The target is thioredoxin from Bacillales.

Target sequence: METWTREQWETVMHDSSKALFYLYTPICGTCMVASKMMEVIHAMRKSIPMGKADLNYIEDLAVDYQIESVPCLLIAEDGVIKEKIYAFQSVPHLLEKIG

Starting antibody Fv, numbered sequentially along each chain: VH: QVQLQESGAELVRPGASVKLSCKASGYTFTRHTMNWVKQRPGQGLEWIGNIIIVIDMVNYNQKFKDKATLTVDKSSNTAYIQLSSPTSEDSAVYYCTRQDGYIFYWGQGTTLTVSA VL: DIQLTQSPALMSASPGEKVTMTCSASSSVSDSYWYQQKPRSSPKPWIYLTNKLESGVPARFSGSGSGTSYSLTISSMEAEDAATYYCQQQSSDPPTFGGGTKLELK

Predicted complex (target, then binder):
């Protein structure tokens, strides 16, 4: 799963019917499990553009998008954020939210 | 002024690979998805695939995945479609489209004729 | 793939007549998009997000619909409106187009 800049995320979100942005930090204990879940989802939904970012390098996004914690999955549909997921739970749960 | 300049009409023999081009100007090339669409008389419009240029992601309609190869050259703001092993079924007008949200803005099209 | 069926395939209208054409989807879509194409020309964006007119599109055009049923309406036909109109969906991959409605001036 590729690392995106904020500009890349916003460009993809604008032109895509669905797009995912996974936000993490290296010192986040729960992010290791979340990252593995996201790799599984990436393999299962190859037609959905997905990227990730270390939130420490895009703090403007955290403020502007009101990101409360990491891990966080942003689900965009039709150019808008549909959902911000903080409790990943399981791959089946995430797939149900993604569609 | 936003422009998509597609390559000129092509006449090819069956089996001779062909590469059509679409040169973009008047906007930031990487900030918009580029699509390719096929139009045959009586067959309507078919989406072939796209490139999400900012992330180098290529998507294909399953119908065309073994027919078309989509590429871009960011240094020249040019998108390409290469058609492998053309047959008469590939004779059509091929459009590139710049996407802005869900709206397609179309080039003038390139007519490809595959001779019998 | 979501199939879009446009009806009628061919129609004609006299100046001043109300024109309505339809686009039926094989399963629910979020929005319809419409393109106008005249002979020897590329398609032009016409209506987006079901009911929003592209810049330069005359106010006599409107779009409506939801779910599986969408329409394009011309309140009063003008000669310049003779064209082929294509509906499109992008809710499900791949994006698909309807077969077109050819509108002729009577």
């Amino acid at each position: 799963m590729e690392t995106w800049t904020r500009e890349q995320w916003e460009t993809v979100m604008h032109d895509s019917s669905k797009a995912l942005f996974y936000l993490y930090t290296p010192i986040c204990g729960t992010c290791m499990v979340a990252s593995k879940m996201m790799e599984v989802i990436h393999a299962m939904r190859k037609s959905i553009p997905m990227g990730k970012a270390d939130l420490n390098y895009i703090e403007d996004l955290a403020v502007d998008y009101q990101i409360e914690s990491v891990p966080c999955l942003l689900i965009a549909e039709d150019g808008v954020i549909k959902e911000k997921i903080y409790a990943f739970q399981s791959v089946p749960h995430l797939l149900e939210k993604i569609g | 002024q936003v422009q998509l300049q597609e390559s000129g009409a092509e006449l090819v023999r069956p089996g001779a690979s062909v590469k059509l081009s679409c040169k973009a100007s008047g906007y930031t090339f990487t900030r918009h998805t580029m699509n390719w669409v096929k139009q045959r008389p009586g067959q309507g419009l078919e989406w072939i695939g796209n490139i999400i240029i900012v992330i180098d992601m290529v998507n294909y309609n399953q119908k065309f995945k073994d027919k078309a190869t989509l590429t871009v050259d960011k240094s020249s703001n040019t998108a390409y479609i290469q058609l492998s092993s053309p047959t008469s079924e590939d004779s059509a007008v091929y459009y590139c489209t710049r996407q802005d949200g869900y709206i397609f803005y179309w080039g003038q099209g390139t007519t490809l004729t595959v001779s019998a | 793939d979501i199939q879009l069926t446009q009806s009628p395939a061919l129609m004609s209208a006299s100046p001043g007549e109300k024109v309505t054409m339809t686009c039926s989807a094989s399963s629910s879509v979020s929005d319809s998009y419409w393109y106008q194409q005249k002979p020897r020309s590329s398609p032009k964006p016409w209506i987006y997000l079901t009911n929003k007119l592209e810049s330069g599109v005359p106010a006599r055009f409107s779009g409506s619909g939801s779910g599986t049923s969408y329409s394009l309406t011309i309140s009063s036909m003008e000669a310049e409106d003779a064209a082929t109109y294509y509906c499109q969906q992008q809710s499900s991959d791949p994006p698909t187009f309807g077969g077109g409605t050819k509108l002729e001036l009577k």

All structures and outcomes here come from a structure prediction model rather than from measurement, and real binding may differ.

The first candidate combines heavy-chain Asp100His and Gly101Asn, both in CDR-H3. In the parent sequence, Asp100 hydrogen-bonds to target His14 while lying near the like-charged Asp15, and the Gly101 backbone hydrogen-bonds to both. Predicted binding deteriorates sharply. The model finds no reliable placement for the antibody. Losing the aspartate or crowding the glycine site could each be responsible, and both edits are dropped.

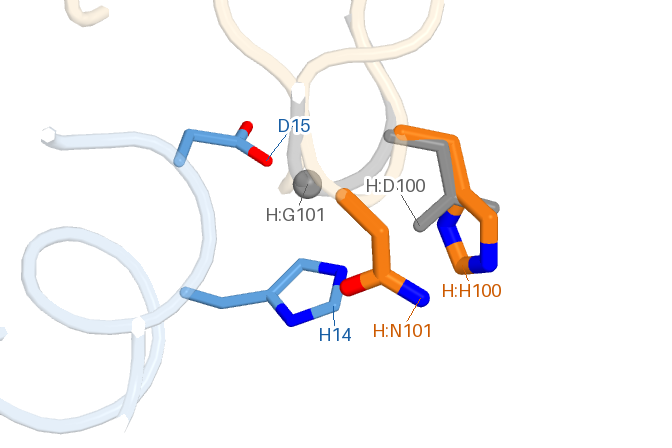
Heavy-chain Asp100His and Gly101Asn are overlaid on the parent pose by target His14 and Asp15, with old side chains gray, new ones orange and target residues blue. The close-ups each come from a single predicted structure, whose polar contacts are dashed; a bond that most other predictions lack is treated as absent in the text.

The next candidate pairs heavy-chain Gly101Asn with light-chain Asp93Tyr, at a CDR-L3 position that has no consistent target contact. On this prediction, the pair would make binding much weaker, and it is set aside. Again no dependable complex emerges. Suspicion falls on the shared asparagine, although neither candidate isolates it.

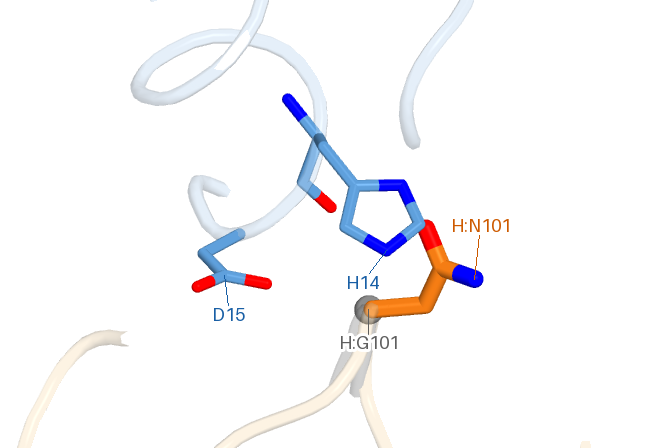
Heavy-chain Gly101Asn is overlaid on the parent pose near target His14 and Asp15.

The same two positions, the hydrogen-bonding glycine and the unengaged aspartate, now receive heavy-chain Gly101Lys and light-chain Asp93Phe. Per the model, recognition probably stays at about the same level. The antibody, however, docks differently: Lys101 lies against target Tyr57 and forms a backbone hydrogen bond with it, while Phe93 meets target Ile27, Cys28, Gly29 and Met32. This largely hydrophobic patch plausibly suits an aromatic ring, but the result does not show that lysine fits the original site. The parent sequence stays.

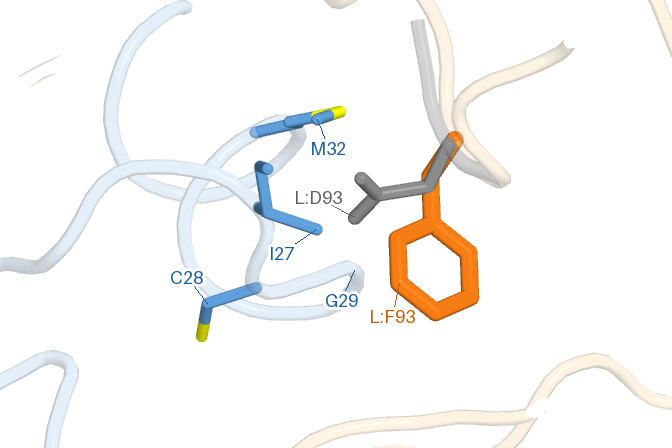
Light-chain Asp93Phe is shown with the parent overlaid on the new pose, by target Ile27, Cys28, Gly29 and Met32.

Heavy-chain Ile52Leu alters a CDR-H2 residue that rests on target Pro49. This variant is predicted to bind more weakly than the parent sequence and is not kept. Leucine still reaches Pro49, and heavy-chain Asp100 is no longer close to target Asp15, which should if anything ease repulsion. The contacts therefore leave the loss unexplained.

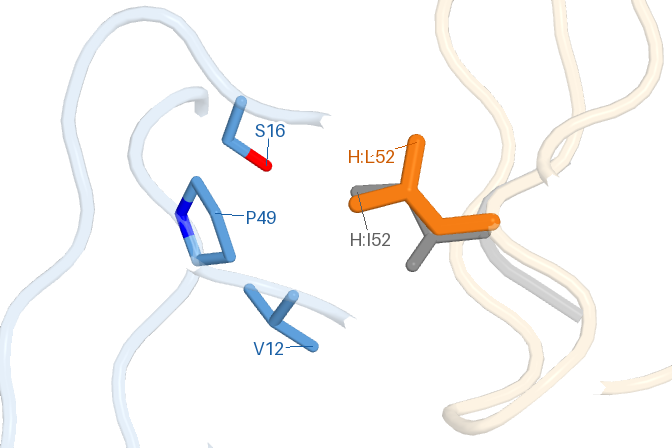
Heavy-chain Ile52Leu is shown with target Val12, Ser16 and Pro49.

Nearby, heavy-chain Met57Phe replaces a methionine lying against target Ser47 and Pro49. Modelled binding falls steeply, so the edit is not adopted. No convincing pose remains. A rigid ring may be harder to accommodate than flexible methionine in this particular sequence context.

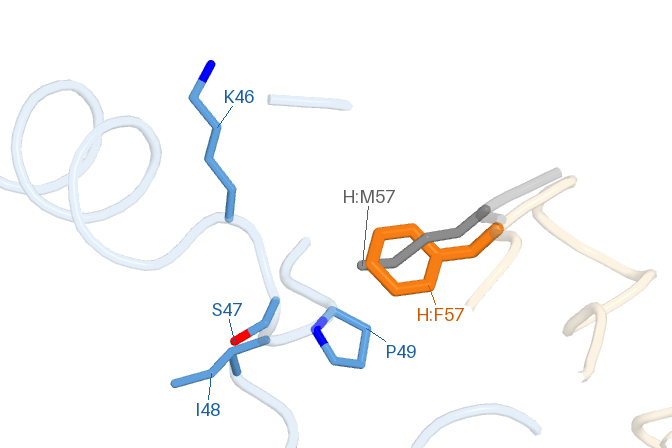
Heavy-chain Met57Phe is shown beside target Lys46, Ser47, Ile48 and Pro49.

Heavy-chain Gly101Leu changes only the glycine whose backbone bonds to target His14 and Asp15. The prediction is for far weaker binding, and the parent sequence stands. This single edit is enough to leave the docking uncertain. Glycine probably allows a close approach, or a backbone conformation, that larger residues cannot match.

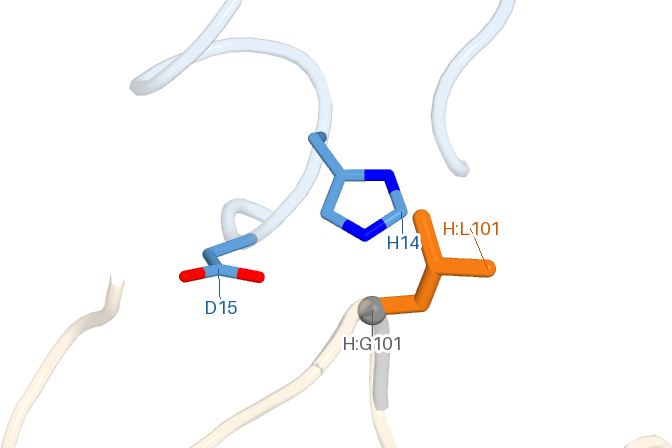
Heavy-chain Gly101Leu is overlaid on the parent pose near target His14 and Asp15.

Heavy-chain Asn59Ser shortens a CDR-H2 residue that just grazes target Ser47. According to the model, it probably impairs recognition, and it is discarded. Serine makes no lasting target contact, and heavy-chain Asp100 loses its proximity to target Asp15. The longer asparagine may help seat the edge of the interface, though so faint a contact is thin evidence.

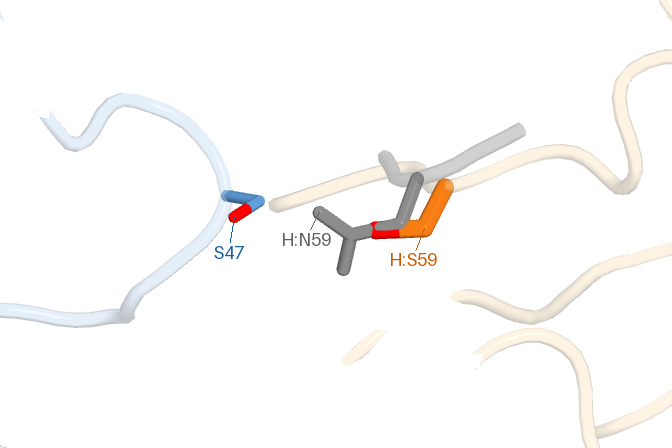
Heavy-chain Asn59Ser is shown near target Ser47.

In CDR-H1, heavy-chain Thr33Val changes a residue that sits against target Asp15 and shares a backbone hydrogen bond with it. The variant is expected to bind far more weakly than the parent sequence, which is retained. The model cannot settle on a pose. Valine has nearly the shape of threonine but a methyl in place of the hydroxyl, suggesting that the target's carboxylate needs a polar neighbor.

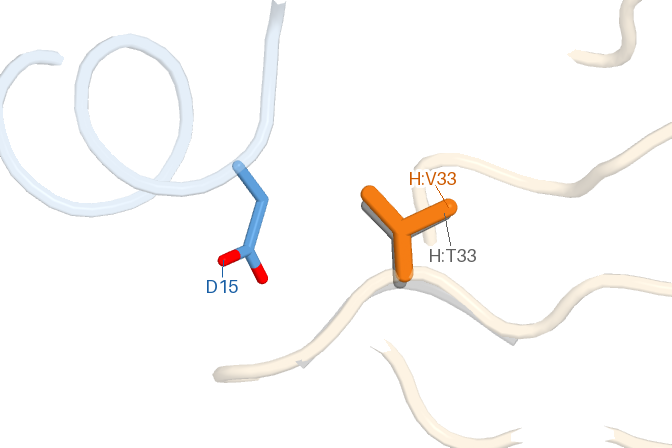
Heavy-chain Thr33Val is shown with target Asp15.

Another candidate joins heavy-chain Thr30Tyr, where threonine brushes target Thr11, with Gly101Asn at the glycine facing target His14 and Asp15. Computed binding deteriorates greatly, and neither edit is kept. The placement is again unreliable. This fits a need for glycine at heavy-chain position 101 and says little about the tyrosine.

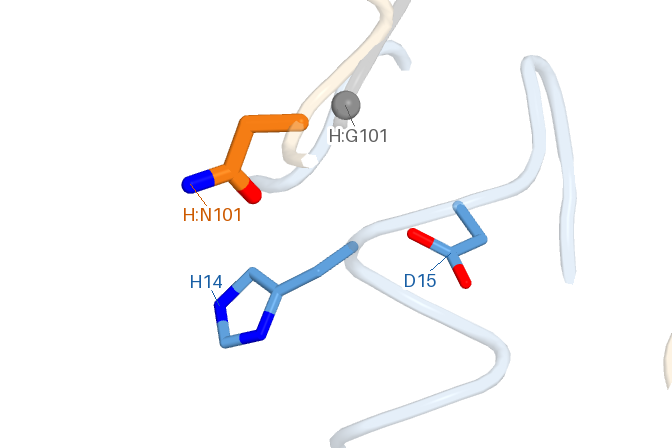
Heavy-chain Gly101Asn is shown with target His14 and Asp15.

Light-chain Gln90Gly removes a CDR-L3 side chain from a position in only marginal contact with target Ser17. On this prediction, it would make binding stronger, and the candidate becomes the parent sequence. Gly90 remains marginal, but light-chain Asp93 gains a hydrogen bond to Ser17. The benefit is probably indirect, with extra room or flexibility letting the loop bring the aspartate into reach.

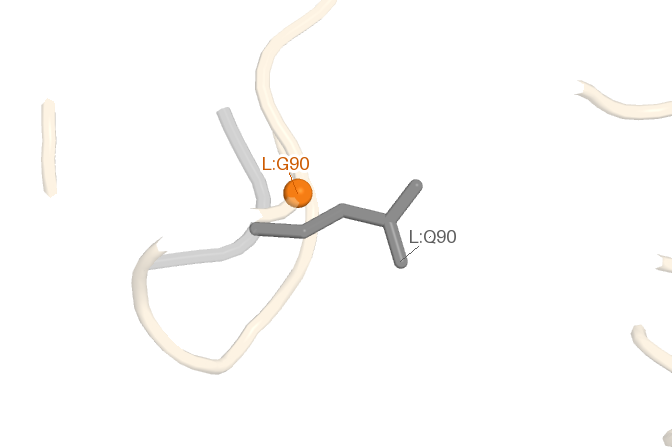
Light-chain Gln90Gly is shown, with no target residue near enough to be drawn.

On that background come heavy-chain Met57Phe and Tyr102Phe. Met57 contacts target Ser47 and Pro49, while Tyr102 lies against target Ser16, Ser17 and Asp78, hydrogen-bonding to Asp78 and to the backbones of Ser16 and Asp78. Per the model, the pair probably enhances recognition, and both edits are carried forward. Each phenylalanine keeps its predecessor's packing partners, although the tyrosine's hydrogen bonds disappear, so the ring seems to matter more than the hydroxyl. Since Met57Phe alone fared so badly, its effect evidently depends on context, perhaps Phe102 or light-chain Gly90. Neither new edit can take the credit alone.

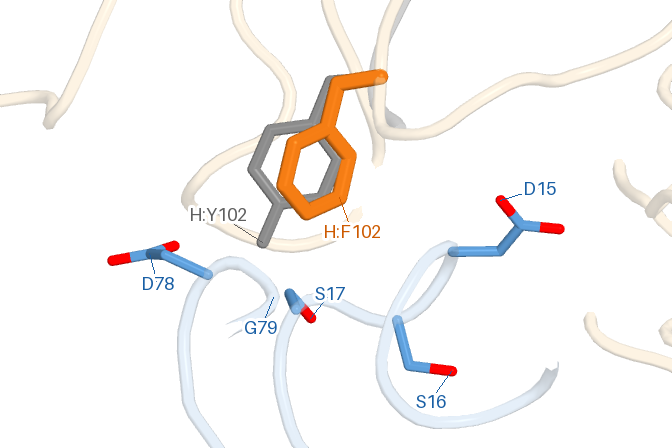
Heavy-chain Tyr102Phe is shown with target Ser16, Ser17 and Asp78 and their neighbors.

Heavy-chain Val54Glu puts a charge where valine nestles against Gln8 and Thr11 on a target helix. The variant is predicted to bind less tightly than the parent sequence and is dropped. Glutamate keeps the Gln8 contact but loses Thr11. A compact nonpolar group probably fits this surface better, and the nearby target Glu7 may disfavor another acid.

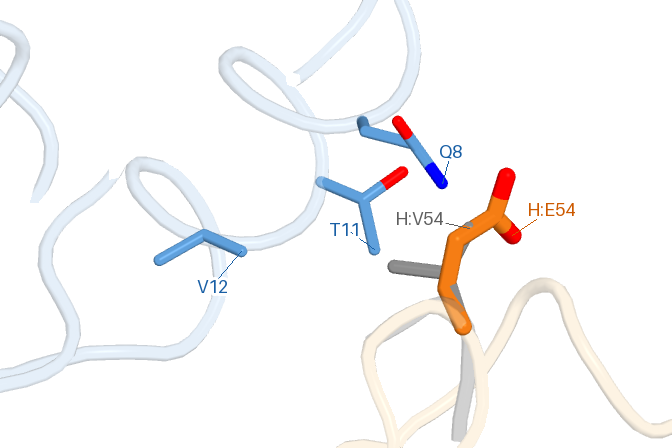
Heavy-chain Val54Glu is shown with target Gln8, Thr11 and Val12.

Heavy-chain Ile52Leu returns alongside Val58Ile in the same loop. Ile52 rests on target Pro49, whereas Val58 has no regular target contact. Predicted binding improves, and both edits enter the parent sequence. Leu52 now only skims target Ser16, and Ile58 still makes no steady contact. Elsewhere, heavy-chain Arg31 gains packing against target Glu7, and heavy-chain Thr33 loses its backbone hydrogen bond to target Asp15. A subtle repositioning of the loops may be responsible. Ile52Leu alone was unfavorable earlier, but both its partner edit and its background differ here, so the cause is unresolved.

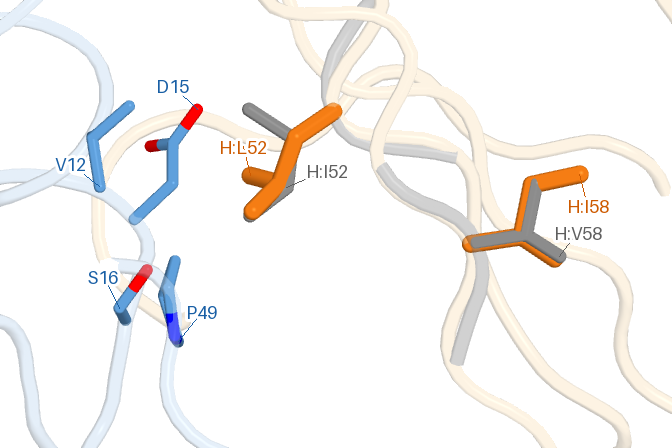
Heavy-chain Ile52Leu and Val58Ile are shown with target Val12, Asp15, Ser16 and Pro49.

Heavy-chain Gln99Ser shortens a CDR-H3 residue that presses against target Asp15 and hydrogen-bonds to its backbone. The model expects weaker binding, so glutamine stays. Serine hardly reaches Asp15 and the hydrogen bond is gone, suggesting that this position needs length as well as polarity.

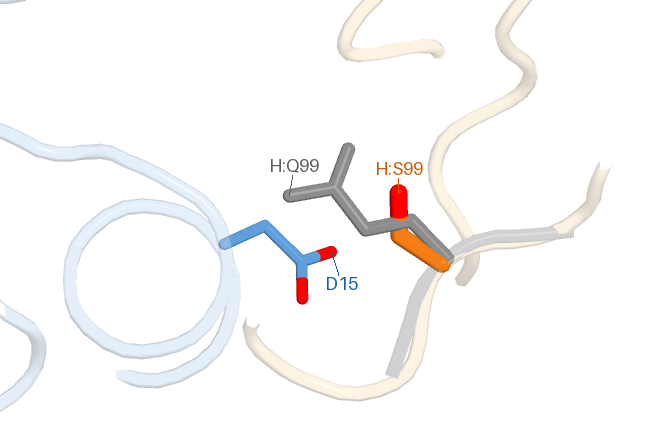
Heavy-chain Gln99Ser is shown with target Asp15.

Heavy-chain Thr33Ser and Phe57Leu are tried together. Thr33 packs against and hydrogen-bonds to target Asp15, and Phe57 covers target Ser47 and Pro49. In the model, the pair probably impairs recognition, and it is not adopted. Ser33 keeps its contacts and adds a backbone hydrogen bond to Asp15, while Leu57 retains only Pro49. The lost Ser47 contact is a plausible cause, but the two edits are not separated.

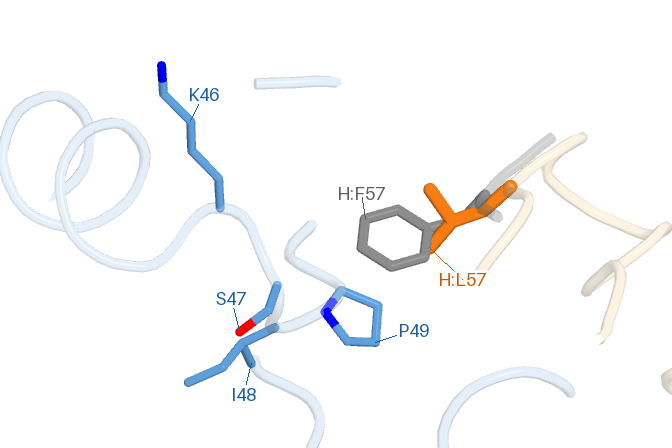
Heavy-chain Phe57Leu is shown beside target Lys46, Ser47, Ile48 and Pro49.

The best design overall carries light-chain Gln90Gly and heavy-chain Ile52Leu, Met57Phe, Val58Ile and Tyr102Phe. It has a confidently modelled interface and is predicted to bind far better than the starting antibody.

Final sequence: VH: QVQLQESGAELVRPGASVKLSCKASGYTFTRHTMNWVKQRPGQGLEWIGNILIVIDFINYNQKFKDKATLTVDKSSNTAYIQLSSPTSEDSAVYYCTRQDGFIFYWGQGTTLTVSA VL: DIQLTQSPALMSASPGEKVTMTCSASSSVSDSYWYQQKPRSSPKPWIYLTNKLESGVPARFSGSGSGTSYSLTISSMEAEDAATYYCQQGSSDPPTFGGGTKLELK

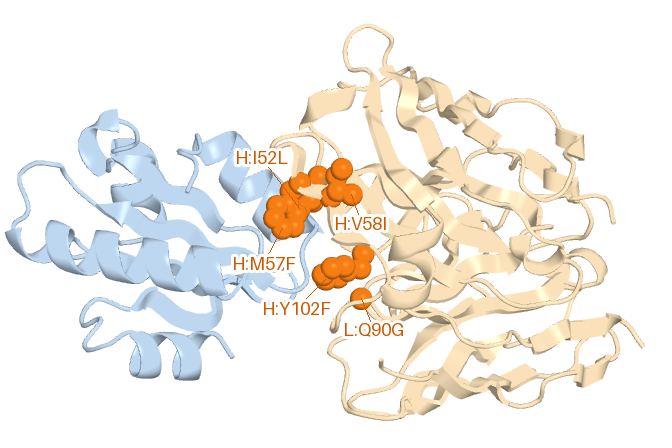
The final complex is shown with the target pale blue, the antibody pale orange and the side chains that differ from the start as orange spheres.

For this target, the predictions favor a close polar fit around His14 and Asp15. On the heavy chain, that means glycine at 101, a hydroxyl-bearing residue at 33 and a glutamine long enough to reach from 99, with Asp100 bonding to target His14.

Around that center, they favor nonpolar heavy-chain packing: Val54 on target Gln8 and Thr11, Ile55 on target Trp4, Gln8 and Val12, Phe57 on target Ser47 and Pro49, and Phe102 on target Ser16, Ser17 and Asp78. Polar contacts complete the rim. Heavy-chain Arg31 forms a salt bridge with target Glu7, light-chain Ser30 bonds to target Asp78, and light-chain Asp93 reaches target Ser17 once light-chain position 90 is glycine.

In this pose, the predictions argue against a larger residue at heavy-chain 101, valine at 33, glutamate at 54, and serine at 59 or 99. Heavy-chain Leu52 and Phe57 are favored only in combination with other edits, so each is best kept with the changes that accompany it.